Biochemist: The target is the division inhibitor protein from Stappiaceae: MARPKVENAEIRESLLQAAEHRLRRQGSPRFSVTDLAADCRMSQSNVYRFFPNKAALMAGLAERWFEDVEVALQVEISAAESWQSKLAAFVRVQLVIKSERFDDDPDLFRAYLTLAGEHPEPVTIHVSRLRKMLEGILGAVFEGCELKRACELVEDATQLFRDPFLIARLRPRCTEERAEAVLAAVLSELEHPLVR

The starting nanobody is: QVQLVESGGGLVQAGGSLRLSCAASGFTALILNLAWFRRAPGKEREFVAAIRWYRGITFYTDSVKGRFTISRDHAKNTVSLQMNSLRPEDTAVYYCAASKGYYDYDDADDYNYWGQGTRVTVSA

Computed backbone of the complex, before any changes:
Amino acid sequence: MARPKVENAEIRESLLQAAEHRLRRQGSPRFSVTDLAADCRMSQSNVYRFFPNKAALMAGLAERWFEDVEVALQVEISAAESWQSKLAAFVRVQLVIKSERFDDDPDLFRAYLTLAGEHPEPVTIHVSRLRKMLEGILGAVFEGCELKRACELVEDATQLFRDPFLIARLRPRCTEERAEAVLAAVLSELEHPLVR
Amino acid sequence: QVQLVESGGGLVQAGGSLRLSCAASGFTALILNLAWFRRAPGKEREFVAAIRWYRGITFYTDSVKGRFTISRDHAKNTVSLQMNSLRPEDTAVYYCAASKGYYDYDDADDYNYWGQGTRVTVSA
């Protein structure tokens, strides 16, 4: 049974890539599941195994878009040794991936923002996963209400570099240099709080 | 800036194996796809295999399925191609390539960074 599981992942990704290619070309999701069947040279019934309708396909695109960020974060945070460098990775990885996606194809990036808005469950899951990663990082040094406060400080201070809506609107401000400056201030506060 | 360096090429008899390696320097979270392409003498560059760097999903051209395995190592910033059951038609210069986005994994024009290549020769 090992071969069907690997083959299914390849097929699913090929369908999502075909859907993204049409989304890029057409600027909107005006294509059908049967259009993708033709693109991938598959029977319609085989495509329906993966995506029973267009809404499922669009949700799959949004899910993939978020999952790439989540997996990249997991890898890069794990590679960093200190909680300070893990926090830096948490901010930098999101900025770099999202800003490069925007720079590469702003219209496609905005189409994904629209898809995310239309499919709130993948967004809710993604946001929850990001919060858990941040809690894992700061939990090395904080607990209880101090952990909650630290997470909120990081989230509020770094939103410009992590929120894809802000990156799309304010791209020239969303730079690694500015993110590093903000992060340095946040780390200084977390390590040497001004208020007891 | 990303730089890619291939190694592991050489001369091998048909039925043999080789393992190619591609070391990335200057690697960043921007790199989402890595691939191997090859160019046989007098032919155009063709797709061999690709891997989504973070997700690990792999793709192969039909002629190498079941014989070649692409893999990656995040800690070493390397991608490898294990080539088994080699045939004379596998003789080519093999190139490592990397891209920054959701591009077609088998279209060479969508790859931003290229290595210099490593020669593989498979004798009958």
């Amino acid at each position: 049974m090992a071969r069907p599981k690997v083959e299914n992942a390849e097929i699913r990704e090929s369908l999502l890539q075909a859907a993204e290619h049409r989304l890029r070309r057409q600027g909107s999701p005006r294509f059908s599941v049967t259009d993708l069947a033709a693109d991938c040279r598959m029977s319609q019934s085989n495509v329906y195994r993966f995506f029973p309708n267009k809404a499922a396909l669009m949700a799959g695109l949004a899910e993939r878009w978020f999952e790439d960020v989540e997996v990249a974060l997991q890898v890069e945070i794990s590679a960093a040794e200190s909680w300070q460098s893990k926090l830096a990775a948490f901010v930098r990885v999101q900025l770099v991936i999202k800003s490069e996606r925007f720079d590469d194809d702003p219209d496609l990036f905005r189409a994904y923002l629209t898809l995310a808005g239309e499919h709130p469950e993948p967004v809710t899951i993604h946001v929850s996963r990001l919060r858990k990663m941040l809690e894992g990082i700061l939990g090395a040094v904080f607990e209880g209400c101090e952990l909650k406060r630290a997470c909120e400080l990081v989230e509020d201070a770094t939103q410009l570099f992590r929120d894809p809506f802000l990156i799309a609107r304010l791209r020239p401000r969303c730079t690694e240099e500015r993110a590093e400056a903000v992060l340095a201030a946040v780390l200084s506060e977390l390590e040497h709080p001004l208020v007891r | 800036q990303v730089q890619l360096v291939e190694s592991g090429g050489g001369l091998v008899q048909a039925g043999g194996s080789l393992r190619l390696s591609c070391a990335a320097s200057g690697f960043t979270a921007l790199i989402l796809n890595l691939a191997w392409f090859r160019r046989a003498p007098g032919k155009e560059r063709e797709f061999v295999a690709a891997i989504r760097w973070y997700r690990g999903i792999t793709f192969y051209t039909d002629s190498v399925k079941g014989r070649f395995t692409i893999s990656r190592d995040h800690a070493k910033n390397t991608v490898s191609l294990q080539m088994n059951s080699l045939r004379p038609e596998d003789t080519a210069v093999y190139y490592c390539a990397a891209s920054k986005g959701y591009y077609d994994y088998d279209d060479a024009d969508d790859y931003n960074y290229w290595g210099q290549g490593t020669r593989v020769t498979v004798s009958a």

Structural biologist: The structures and binding effects, however plausible, are computed rather than measured.

Biochemist: The first round makes the nanobody swaps Y54A and Y103R, numbered sequentially along the chain. Would this variant be predicted to bind more weakly than the starting design, or more strongly?

Structural biologist: More strongly, by prediction, so it becomes the parent. In CDR2, Tyr54 lies against the target's Val71, Ala72 and Val75 and hydrogen-bonds to Glu76; alanine keeps only Val71. CDR1, however, gains contacts with the target's Val96, Ile97 and Asp68, suggesting that the smaller residue lets the binder settle differently. In CDR3, Arg103 rests against the target's Arg24 despite their like charges. Either swap could be responsible.

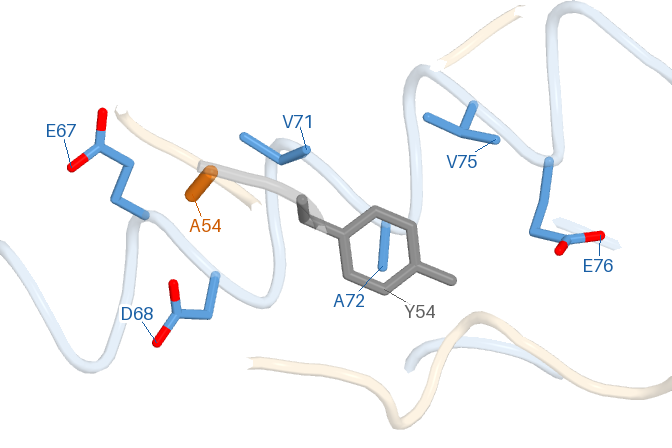
Y54A near the target's Val71, Ala72, Val75 and Glu76, with the old side chain gray, the new one orange and target residues blue. Here and below, any dashes link polar atoms that lie close in one sampled model; the text goes by what most predictions agree on, which may be fewer bonds.

Biochemist: Does the variant with R52F, Y102W and Y105F show enhanced computed affinity over the parent?

Structural biologist: No, predicted affinity is greatly diminished. The binder's Arg52 forms a salt bridge with the target's Glu13 and a hydrogen bond with Gln17; phenylalanine can make neither. Trp102 keeps the hydrogen bond to the target's Asp68 and also reaches Glu20, Trp65 and Arg101, while the binder's Phe105 leans on Gln17. Touching more of the target evidently isn't enough.

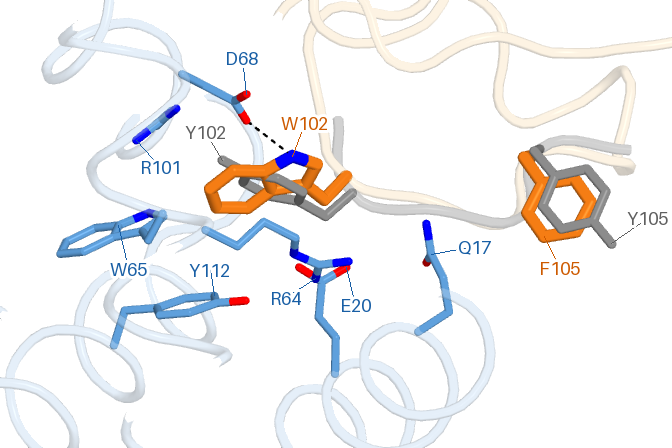
Y102W and Y105F among the target's Gln17, Glu20, Arg64, Trp65, Asp68 and Arg101.

Biochemist: Would R52D with I57Y be expected to bind less well than the parent?

Structural biologist: Yes, weaker binding is predicted. Asp52 puts a negative charge beside the target's Glu13, probably turning attraction into repulsion. Tyr57 keeps isoleucine's contacts with the target's Ala9 and Glu13 but misses Glu10. The binder's Tyr102 also loses its hydrogen bond to Asp68.

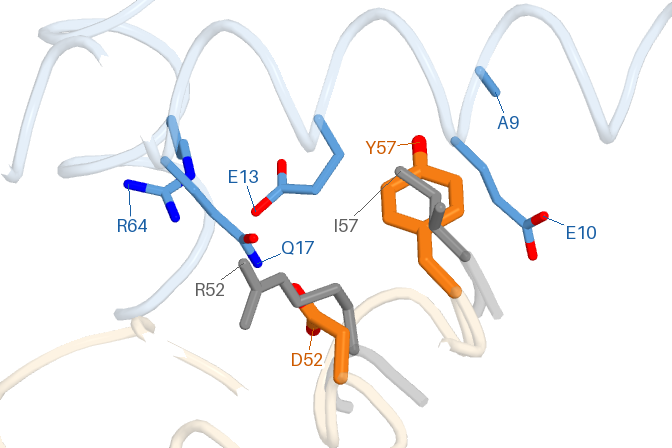
I57Y and R52D beside the target's Ala9, Glu10, Glu13 and Gln17.

Biochemist: In the computational model, do A29R, R52G and T58K tighten or loosen the complex?

Structural biologist: They loosen the modelled complex severely, leaving no reliable binding arrangement to inspect. In the parent, Ala29 sits against the target's hydrophobic Ile97, where a long, charged arginine may fit poorly. Glycine also removes the side chain that meets the target's Glu13, whereas Thr58 only grazes Glu10 to begin with.

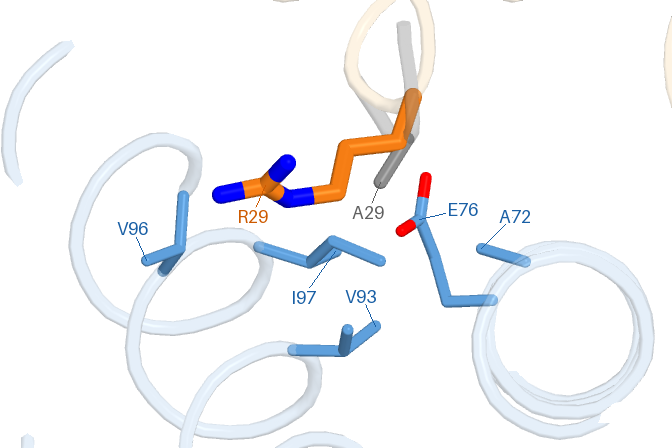
A29R with the target's Ala72, Glu76, Val93, Val96 and Ile97.

Biochemist: Would R52Y, A54Y and R103Y together make predicted binding weaker or stronger?

Structural biologist: Weaker, the model suggests. Tyr52 hydrogen-bonds to the target's Glu13 and Gln17 but gives up the salt bridge. The restored Tyr54 and Tyr103 add hydrogen bonds to the target, including Glu76 and Asp104 respectively. Yet the binder's Leu30 and Leu32 lose their contacts with Ile97 and Asp68, consistent with bulk at position 54 disturbing how CDR1 sits.

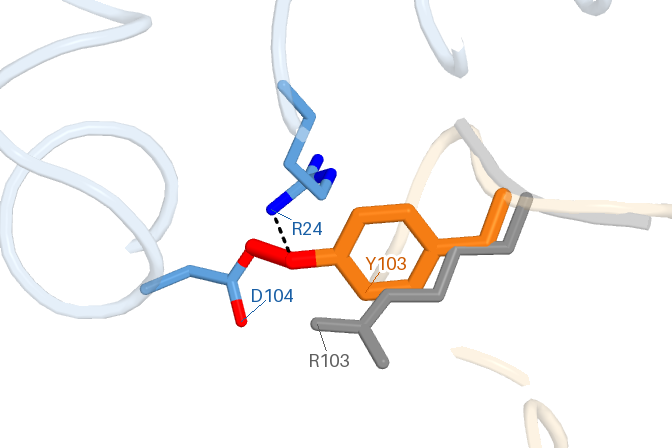
R103Y beside the target's Arg24 and Asp104.

Biochemist: Does R52T with T58K enhance predicted affinity over the parent?

Structural biologist: No, computed affinity is comparable, and the parent stays. Thr52 still lies against the target's Glu13, without the salt bridge, and Lys58 hardly reaches Glu10, just like the threonine before it. The bridge therefore seems dispensable, perhaps because removing Arg52 also relieves repulsion from the target's Arg64.

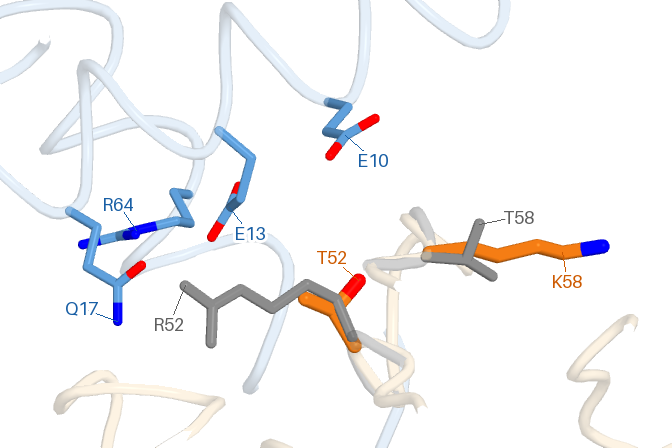
R52T and T58K near the target's Glu10, Glu13, Gln17 and Arg64.

Biochemist: Would poorer binding be expected from A54I and I57M?

Structural biologist: Yes, much poorer binding is predicted. Ile54 reaches the target's Ala72 as well as Val71, but the binder's Leu30 again leaves Ile97. Met57 retains only the target's Glu13, losing Ala9 and Glu10. A compact, branched side chain may suit that helix surface better than flexible methionine.

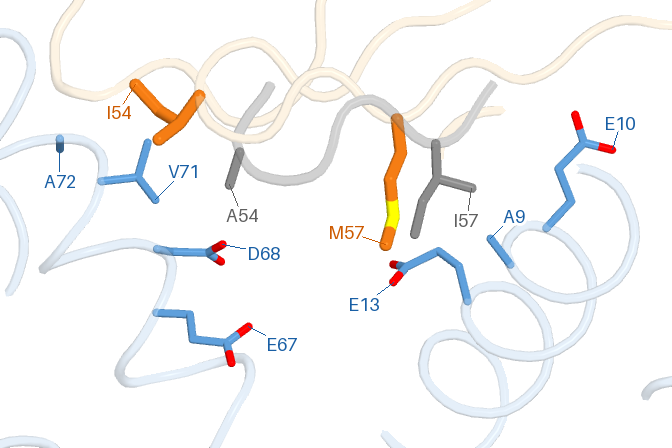
I57M and A54I with the target's Ala9, Glu10, Glu13, Val71 and Ala72.

Biochemist: In the model, do A29N and F59Y tighten or loosen the complex?

Structural biologist: They loosen the predicted complex so much that the nanobody cannot be placed with confidence. Asn29 brings a polar amide to the position facing the target's Ile97, and Tyr59 adds a hydroxyl to a ring that covers the target's Glu10 and Glu13 in the parent. Burying either group might be costly.

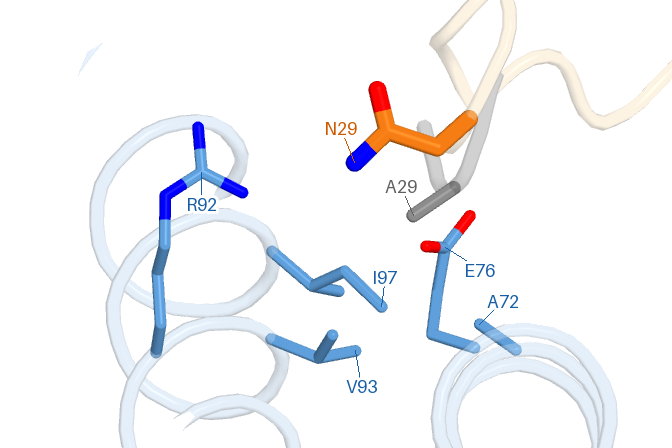
A29N near the target's Ala72, Glu76, Val93 and Ile97.

Biochemist: Would the I57N, Y102I and R103Y variant be expected to bind more weakly or more strongly?

Structural biologist: More weakly, by prediction. Asn57 loses the target's Ala9 and Glu10. Ile102 touches the target's Glu20 but abandons Arg64 and Asp68, having no hydroxyl for the hydrogen bond. Tyr103 makes new hydrogen bonds to the target's Gln17, Asp104 and Asp105, apparently without making up the difference.

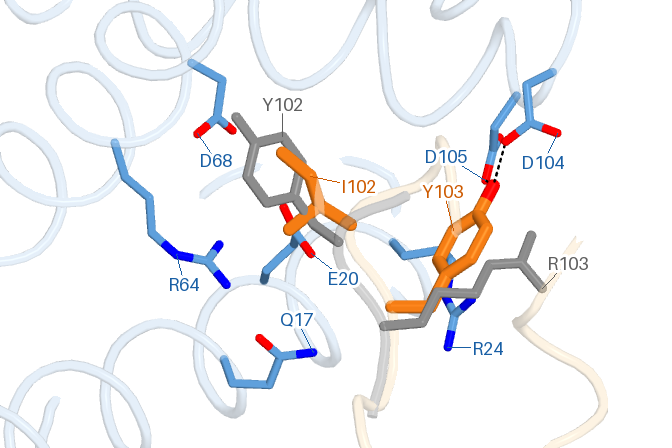
R103Y and Y102I among the target's Glu20, Arg24, Arg64, Asp68, Asp104 and Asp105.

Biochemist: Does the I31L, R52T and I57V variant show enhanced computed affinity?

Structural biologist: Yes, predicted affinity is enhanced, and this becomes the parent. Thr52 stays against the target's Glu13, shedding arginine's polar bonds along with its charge near Arg64. Val57, smaller but still branched, keeps the target's Ala9 and Glu13. Position 31 has no stable contact before or after. Since R52T also appears in a neutral round, the other swaps may matter, but none is isolated.

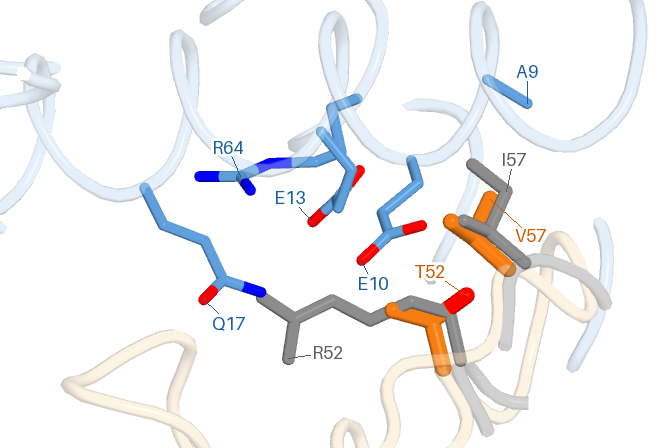
I57V and R52T beside the target's Ala9, Glu10, Glu13 and Arg64.

Biochemist: Would A54W with R55N be predicted to bind less well than this parent?

Structural biologist: Yes, far weaker binding is expected. The binder's Arg55 forms a salt bridge with the target's Glu67; short, neutral asparagine loses it and merely brushes Glu13. Trp54 adds a contact with the target's Ala72, but puts a large ring where small size seems preferred.

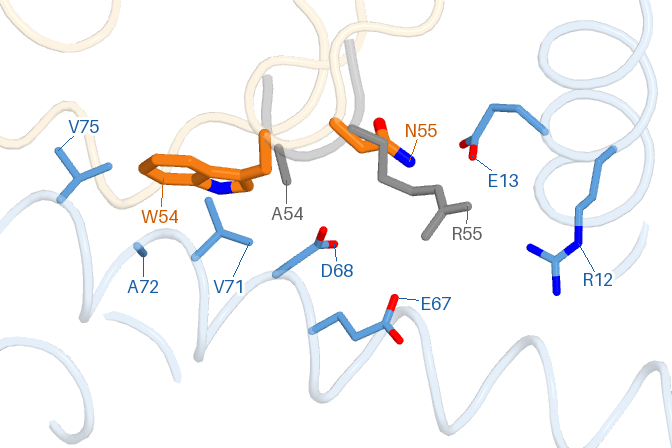
A54W and R55N near the target's Glu13, Glu67, Asp68, Val71 and Ala72.

Biochemist: Do L30K, L32N and Y102R tighten or loosen the modelled complex?

Structural biologist: They are predicted to loosen it greatly. Lys30 gains a salt bridge with the target's Glu100 but surrenders leucine's hydrophobic contact with Ile97, and Asn32 scarcely meets the target's Asp68. Arg102 bridges to the target's Glu20 and Asp68 while approaching its positive Arg64 and Arg101. The new charge pairs probably cannot repay the lost packing and added repulsion.

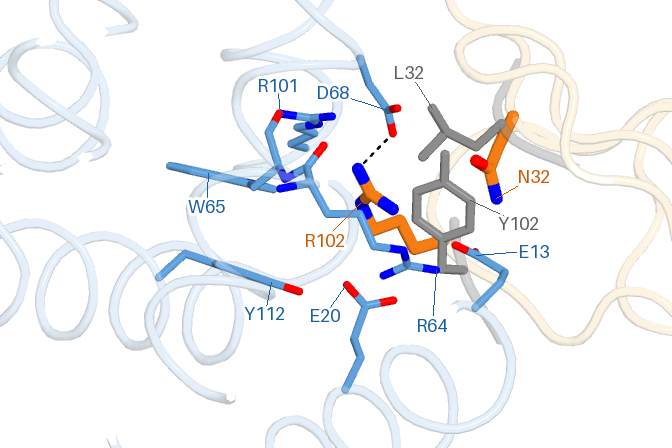
Y102R and L32N among the target's Glu20, Arg64, Asp68 and Arg101.

Biochemist: Would A29S with F59Y be expected to bind more weakly than the parent, or more strongly?

Structural biologist: Much more weakly, the prediction says. Ser29 leaves the target's Ile97 for Ala72 and a hydrogen bond with Glu76. Tyr59 covers the target's Glu10 and Glu13 as phenylalanine does, though the binder's Val57 loses Glu13. Both rounds containing F59Y also make position 29 polar, so the two effects cannot be separated.

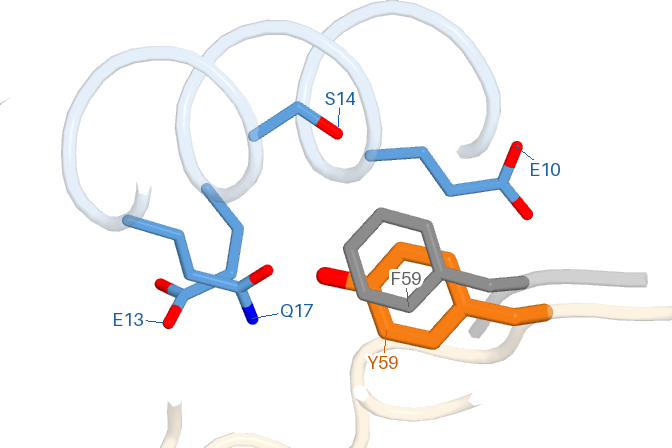
F59Y beside the target's Glu10, Glu13, Ser14 and Gln17.

Biochemist: Does N33T with D110N show enhanced predicted affinity over the parent?

Structural biologist: Yes, computed affinity is enhanced, and both swaps are carried forward. Asn33 only skims the target's Gln17, Thr33 has no lasting contact, and the binder's position 110 has none either way. The contacts don't explain this gain; an effect on loop shape or overall charge is possible.

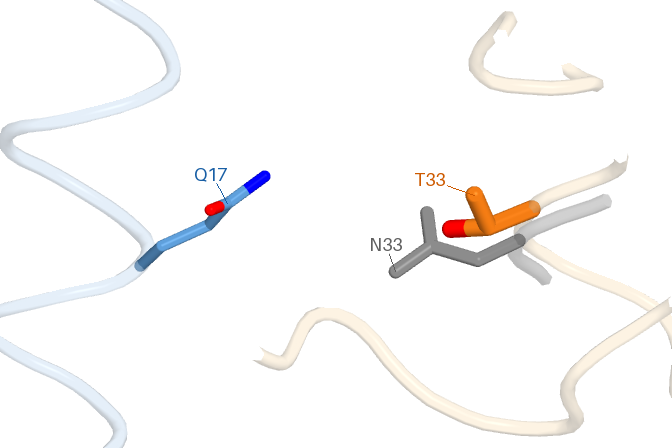
N33T near the target's Gln17.

Biochemist: Would T58S and K100A be expected to weaken binding?

Structural biologist: Yes, weaker binding is predicted. The binder's Lys100, in CDR3, forms a salt bridge with the target's Asp104, and alanine offers nothing in its place. Position 58 is peripheral as either threonine or serine, so the missing bridge is the likelier cause.

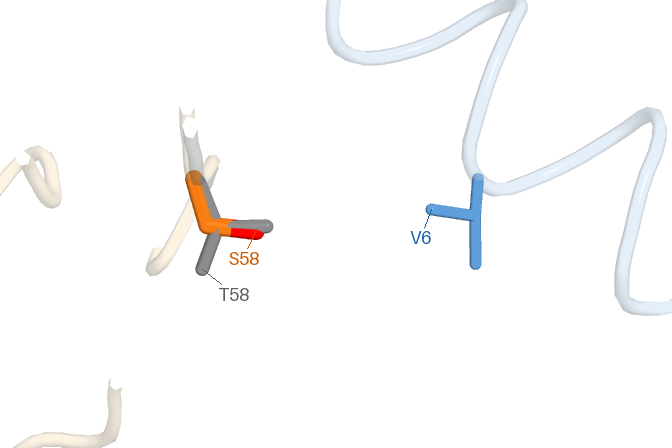
T58S near the target's Val6.

Biochemist: In the model, do F27D, L30V and L32D tighten or loosen the complex?

Structural biologist: They loosen the modelled complex drastically, and no dependable pose emerges. In the parent, these CDR1 residues rest on the target: Phe27 on Val96, Leu30 on Ile97 and Glu100, and Leu32 on Asp68. The swaps strip away hydrophobic surface and would put one carboxylate beside a valine and another beside an aspartate, plausibly undoing the patch.

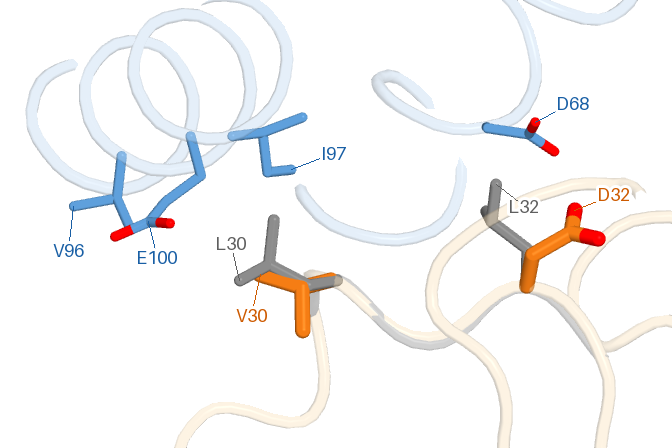
L30V and L32D, with the variant laid onto the parent's pose, near the target's Asp68, Val96, Ile97 and Glu100.

Biochemist: Would W53I with A54W make computed binding weaker or stronger?

Structural biologist: Weaker, by prediction. Trp53 just brushes the target's Val71, and isoleucine makes no steady contact. Trp54 spreads across the target's Asp68, Val71, Ala72 and Val75, but CDR1 contacts shift, with Ala29 leaving Ile97, and the binder's Arg55 no longer lies against Glu67. Again, bulk here seems to disturb contacts elsewhere.

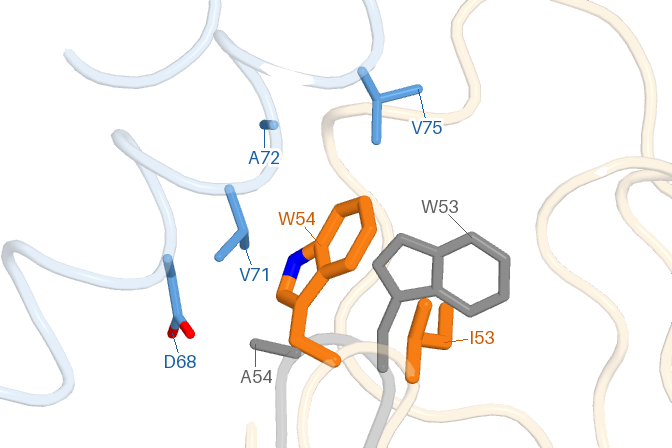
A54W and W53I beside the target's Asp68, Val71, Ala72 and Val75.

Biochemist: Which design comes out best overall?

Structural biologist: The one carrying I31L, N33T, R52T, Y54A, I57V, Y103R and D110N. It has a confidently modelled interface and is predicted to bind far better than the start: QVQLVESGGGLVQAGGSLRLSCAASGFTALLLTLAWFRRAPGKEREFVAAITWARGVTFYTDSVKGRFTISRDHAKNTVSLQMNSLRPEDTAVYYCAASKGYRDYDDADNYNYWGQGTRVTVSA

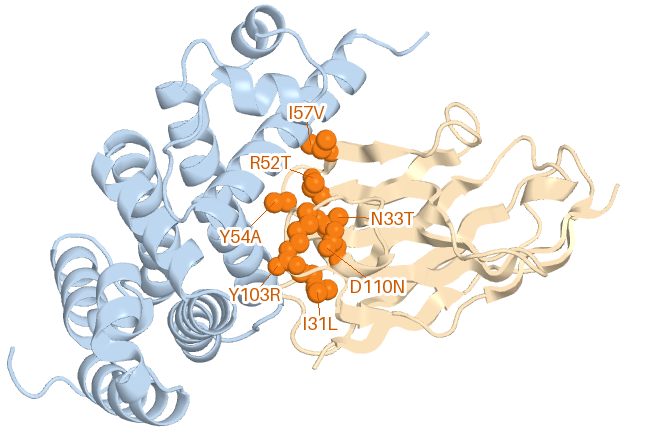
The whole final complex, with the target pale blue, the binder pale orange and side chains that differ from the start as orange spheres.

Biochemist: So what does this target want from a binder?

Structural biologist: The predictions favor a hydrophobic CDR1, with Phe27, Ala29 and Leu30 covering the target's Val96 and Ile97, and Leu32 against its Asp68. In CDR2, they favor compact Thr52 and Val57 alongside aromatic Phe59 on the target helix bearing Ala9, Glu10 and Glu13, plus a small Ala54 against its Val71. The favored polar links run from the binder's Arg55 to Glu67, Lys100 to Asp104, and Tyr102 to Asp68.

They disfavor bulk at binder position 54, polar replacements in the CDR1 patch, an acid facing the target's Glu13, and loss of the positive charges at binder positions 55 and 100. Every round combines swaps, so these preferences are inferences. Still, extra contacts at one position repeatedly fail to improve predicted binding when existing ones are lost elsewhere.